User: The target is an antibiotic biosynthesis monooxygenase from Burkholderiaceae.

Target sequence: MHAVIVTFEVLPEKVDLFRDAILANAAISLETEPGCVTFDVLKSPTAPQFMLYEIYRNADAFQLHLGMSHFHDFDRISTDWVVSKKVEEFGRINNVT

Starting nanobody, numbered sequentially: QVQLVESGGGLVQAGGSLRLSCAASGSISSFFQIGWYRQAPGKQRELVAVINNKGITLYADSVEGRSTISSDNAKNTVYLQLSSLKPEDTAVYYCNAVDDVYLTSDDDDDYWGQGTQVTVSS

All structures and binding outcomes here are computed, and none is measured.

What do N52V and V98A do in the first round?

Reply: The variant comes out far behind the starting design, our template, in the prediction. In the template, N52 in CDR2 rests against target L64, and V98 in CDR3 against target G67 and H72. Alanine may be too small to fill that space, but the variant has no reliable pose to confirm it.

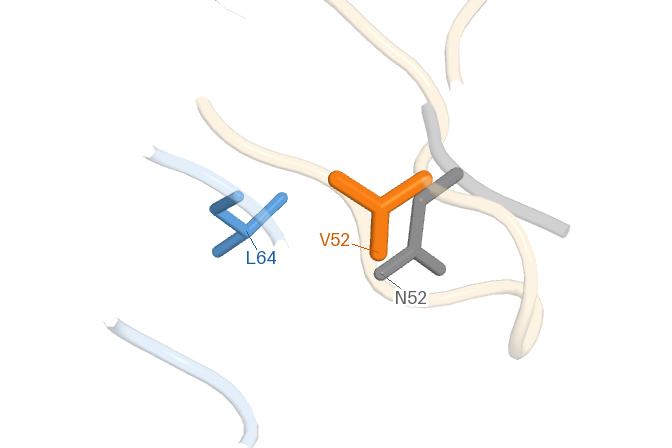
N52V overlaid on the template's pose near L64, with the old side chain gray, the new one orange and target residues blue. Only one of the repeated predictions is pictured each time, with dashes for its possible hydrogen bonds; the text follows the consensus of the predictions, so the two can differ.

User: What about Q33R with D110E?

Reply: Predicted affinity is much lower. The template's Q33, in CDR1, hydrogen-bonds to the backbone of target L64 and G67, while its D110, in CDR3, forms a salt bridge with target R76. Both replacements are longer and might disturb that geometry, though their contacts cannot be placed with confidence.

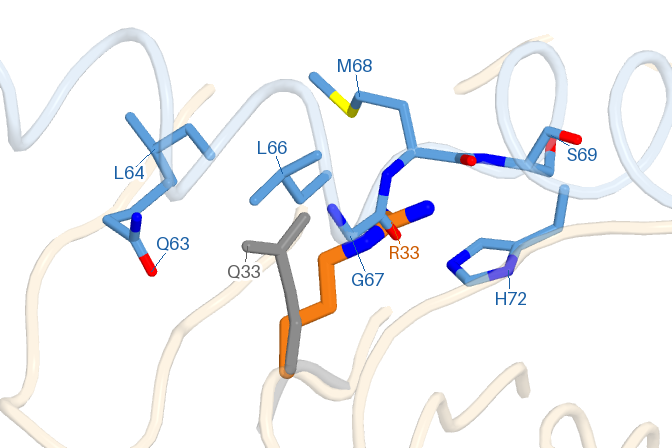
Q33R overlaid on the template's pose, near target L64 and G67.

User: And I56W with V98G?

Reply: This pair underperforms badly in silico. The template's I56, in CDR2, lies against target D60 and L64. Tryptophan could crowd them, while glycine removes the side chain that meets target H72. With the binding mode uncertain, both explanations are tentative.

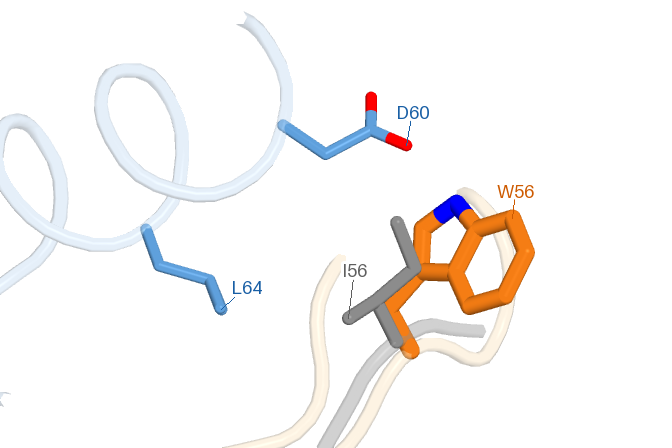
I56W overlaid on the template's pose, beside target D60 and L64.

User: How do T57L and L58S fare in CDR2?

Reply: They are predicted to bind far more weakly. Binder position 57 only grazes target L64 either way. L58 covers target E33, P34 and M68, whereas serine meets only L64, so lost packing is a plausible cause.

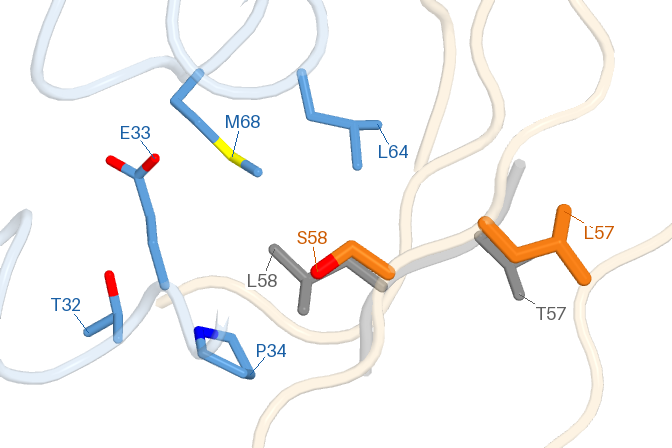
L58S and T57L, with target E33, P34, L64 and M68.

User: What if Q33R is paired with L58F?

Reply: The prediction puts it far below the template. Phenylalanine keeps binder position 58 hydrophobic but adds bulk, and arginine again replaces the amide that bonds to the target backbone. No dependable pose emerges to separate their effects.

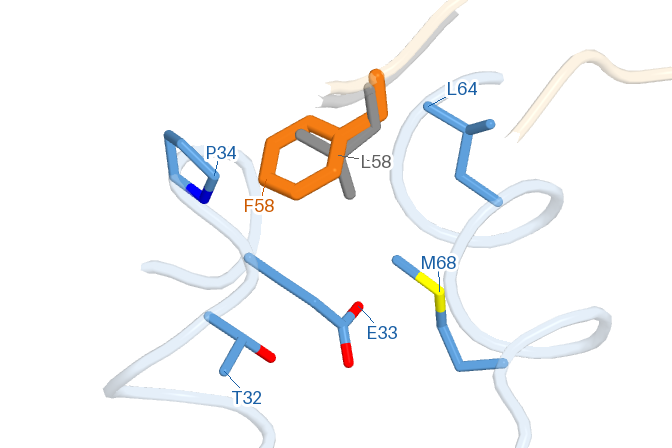
L58F overlaid on the template's pose, near target E33, P34 and M68.

User: Next, F32W and V98S?

Reply: Predicted affinity drops sharply. The template's F32, in CDR1, sits against target Q63, L66 and G67, where tryptophan may not fit. Like the other variants that shrink binder V98, this one has no trustworthy pose, suggesting that valine's bulk matters.

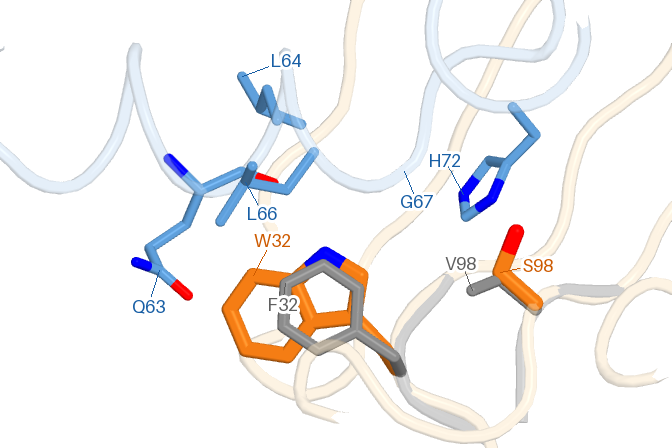
F32W and V98S overlaid on the template's pose, with target Q63, L66, G67 and H72.

User: What happens with Q33V and L58E?

Reply: They come out far behind in the prediction. Valine's side chain cannot make the hydrogen bonds of binder Q33, and glutamate brings charge to a site that touches target E33 and M68. The pose is too uncertain to blame either.

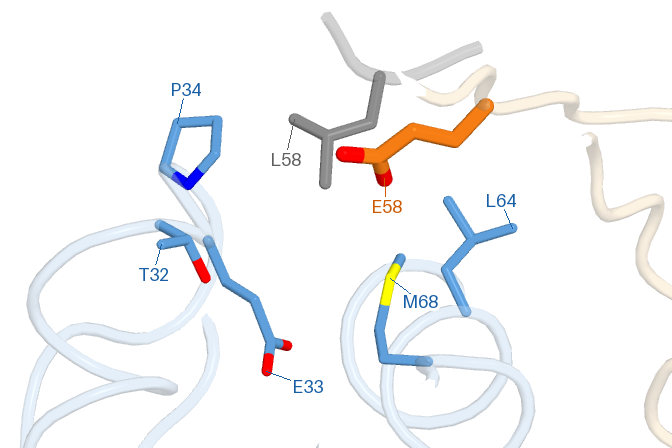
L58E, with target E33, P34, L64 and M68.

User: And V50M with D108N?

Reply: The variant underperforms by a wide margin in silico. Binder position 50, in CDR2, touches target M68 with either residue. In CDR3, N108 removes a like-charge pairing with target D75 but largely gives up packing against H72, which binder D110 takes over. These shifts do not readily explain so large a loss.

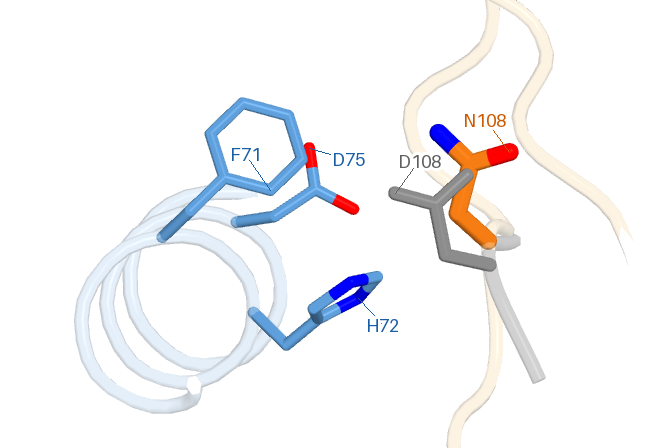
D108N, with target F71, H72 and D75.

User: What do V101P and D110Q do in CDR3?

Reply: This design is predicted to bind more tightly and becomes the template. P101 keeps valine's contact with target L66 and may stiffen the loop. Q110 trades the salt bridge to target R76 for packing against H72 and a hydrogen bond to D73, an acid better suited to a neutral amide than to aspartate.

Nearby, binder Y102 gains target L66 and binder D109 bonds to target H72, while binder L103 leaves target F62, L66 and K85. The loop appears to resettle, and neither mutation can take sole credit.

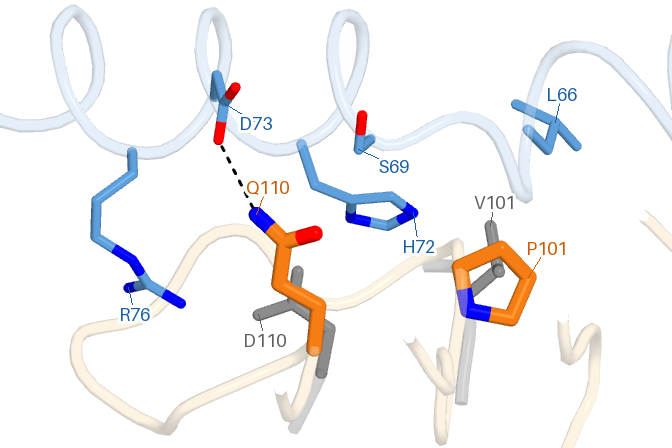
D110Q and V101P, with target L66, H72, D73 and R76.

User: On that template, how do L58W and D107Y fare?

Reply: Predicted affinity is far lower. W58 keeps target P34 and reaches T32 but loses L64 and M68. In CDR3, Y107 lacks the backbone hydrogen bond that D107 makes to target R76. Binder K54 also loses its salt bridge to target D60, so the large rings may displace both loops.

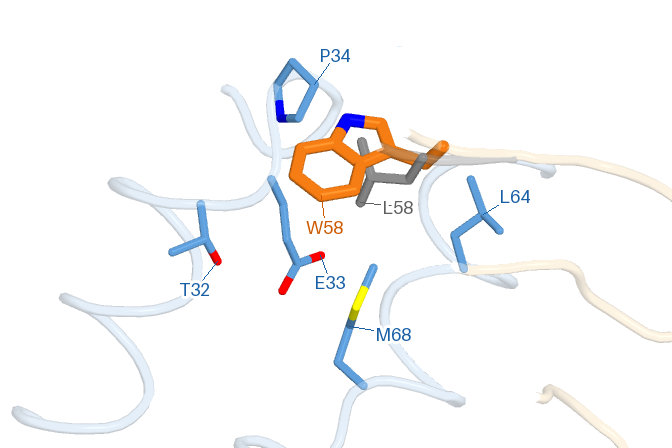
L58W, with target T32, P34, L64 and M68.

User: What about Q33T and D109R?

Reply: They score far below the template in the prediction. The shorter T33 still bonds to the backbone of target G67 but no longer reaches L64. R109 makes no lasting contact, where D109 packs against and bonds to target H72. Removing the like charge near target D75 apparently does not compensate.

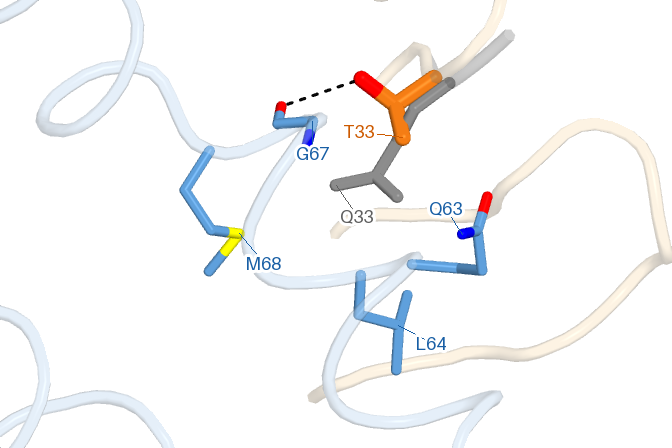
Q33T, with target L64 and G67.

User: And Q33M with Q110D?

Reply: The pair is predicted to bind more weakly. M33 preserves packing against target L64 and G67 but loses both hydrogen bonds, hinting that shape alone is not enough. D110 regains the salt bridge to target R76 at the expense of the H72 and D73 contacts.

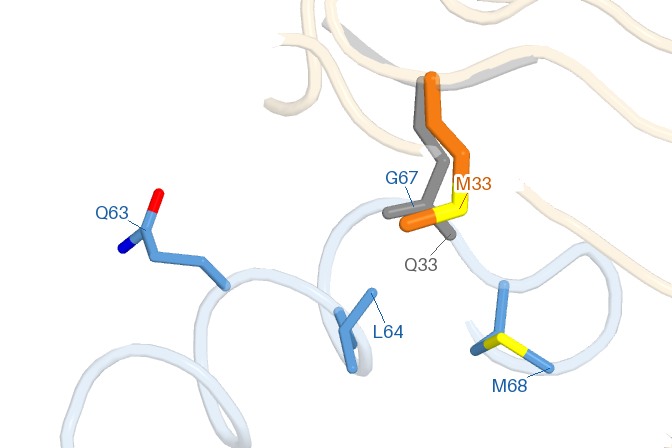
Q33M, with target L64 and G67.

User: How about F32S and N96Y?

Reply: This variant underperforms in silico. In CDR3, N96 hardly reaches target S69, whereas Y96 packs against it and bonds to the backbone of G67 and S69. However, S32 loses the ring's contacts with target Q63, L66 and G67, and binder P101 and Y102 leave L66. The lost packing probably outweighs the new bonds.

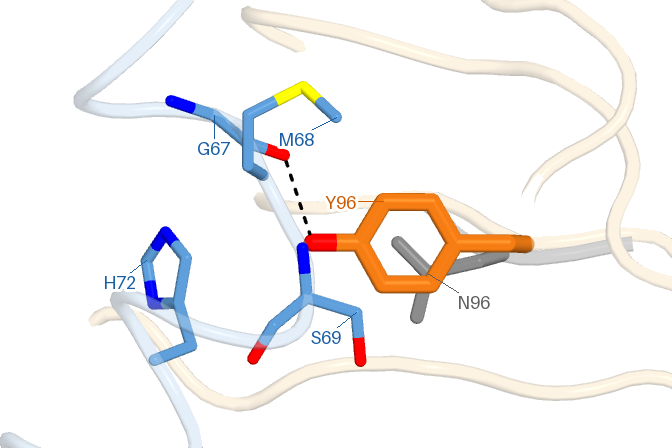
N96Y, with target G67, S69 and H72.

User: What do Q33V and T104V do together?

Reply: They come out behind in the prediction. V33 only packs against target G67, without glutamine's hydrogen bonds. In CDR3, T104 merely brushes target D75, and V104 has no stable contact. Binder I56, L58 and D109 also lose interactions, suggesting a wider loosening.

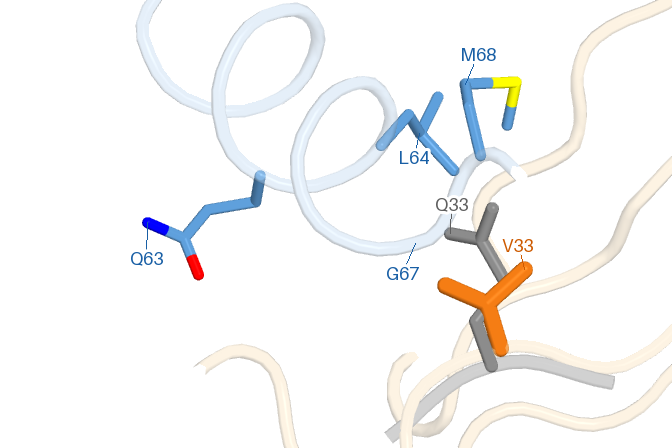
Q33V, with target L64, G67 and M68.

User: And F32Y with L58E?

Reply: Predicted affinity is higher, and this becomes the template. Y32 retains packing against target Q63, L66 and G67 and adds hydrogen bonds to Q63, including its backbone. E58 keeps target P34 and L64, loses M68 and bonds to the backbone of G35, despite the like charge of nearby E33. Binder K54's salt bridge to target D60 disappears.

The new bonds may outweigh those costs, though neither mutation is isolated. L58E also appears in an earlier losing pair, so its effect may depend on its partner or the template.

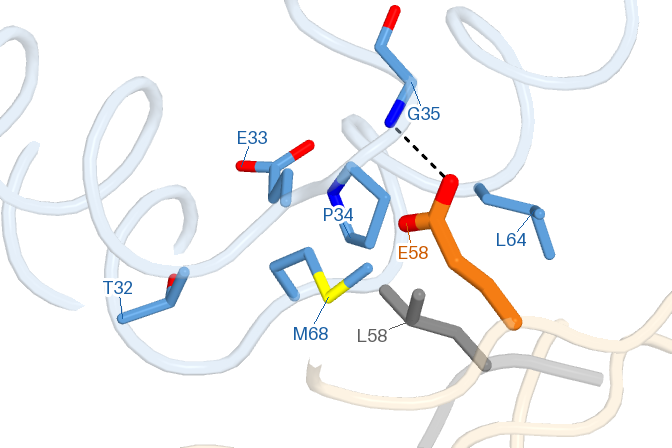
L58E, with target E33, P34, G35 and L64.

User: What about E58Y and D100H?

Reply: The variant scores below the template in the prediction. Y58 keeps the bond to target G35, adds packing against A61 and M68, and removes the like charge near E33. In CDR3, D100 scarcely touches target H72, while H100 bonds to it through its own backbone. Binder Q110 swaps packing against target S69 for a hydrogen bond. These mostly favorable-looking contacts do not explain the loss.

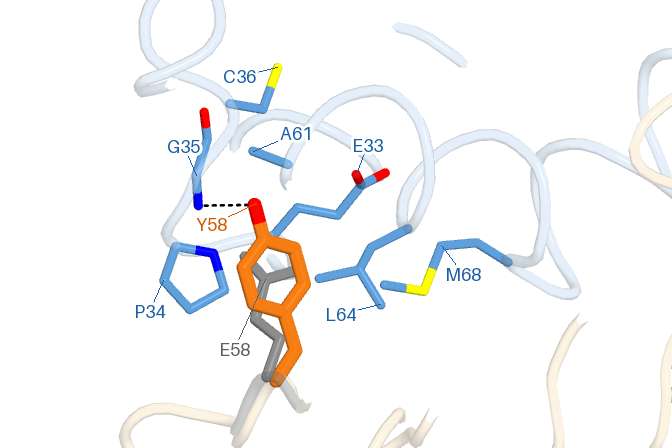
E58Y, with target P34, G35, A61, L64 and M68.

User: Which design is best overall, and what does this target want?

Reply: The best carries F32Y, L58E, V101P and D110Q. It outperforms the starting design in silico and has a confidently modelled interface.

Its sequence: QVQLVESGGGLVQAGGSLRLSCAASGSISSFYQIGWYRQAPGKQRELVAVINNKGITEYADSVEGRSTISSDNAKNTVYLQLSSLKPEDTAVYYCNAVDDPYLTSDDDDQYWGQGTQVTVSS

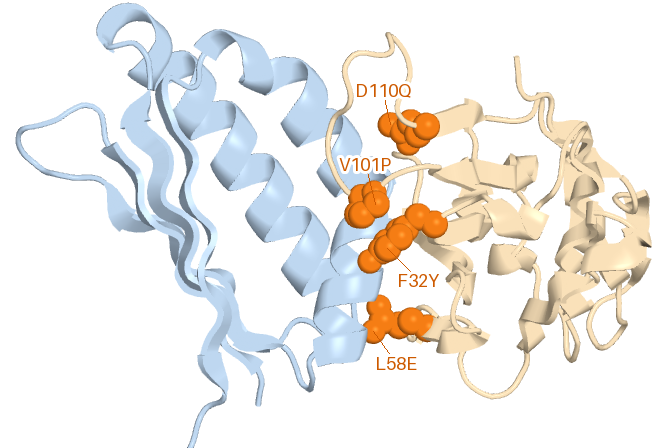
The final complex, with the target pale blue, the binder pale orange and side chains that differ from the start as orange spheres.

Every mutation comes in a pair, so preferences at single positions are inferences. The predictions favor a binder that covers the target's largely helical stretch from D60 to T79 and hydrogen-bonds to its backbone.

In CDR1, they favor tyrosine at 32 against target Q63 and glutamine at 33 to bond with L64 and G67. In CDR2, they favor keeping V50, N52 and I56 over target M68 and L64, with a medium-sized residue at 58 against target P34, such as glutamate alongside binder Y32. Framework L47 also covers target M68, while framework Y37 and W112 meet target S69.

In CDR3, the favored set is V98 against target G67 and H72, P101 against L66, D107 and D109 toward R76 and H72, and a neutral Q110 bonding to D73.

The predictions argue against replacing binder Q33, shrinking V98, putting serine or tryptophan at 32, or placing serine or an aromatic ring at 58. Extra contacts alone do not guarantee higher predicted affinity.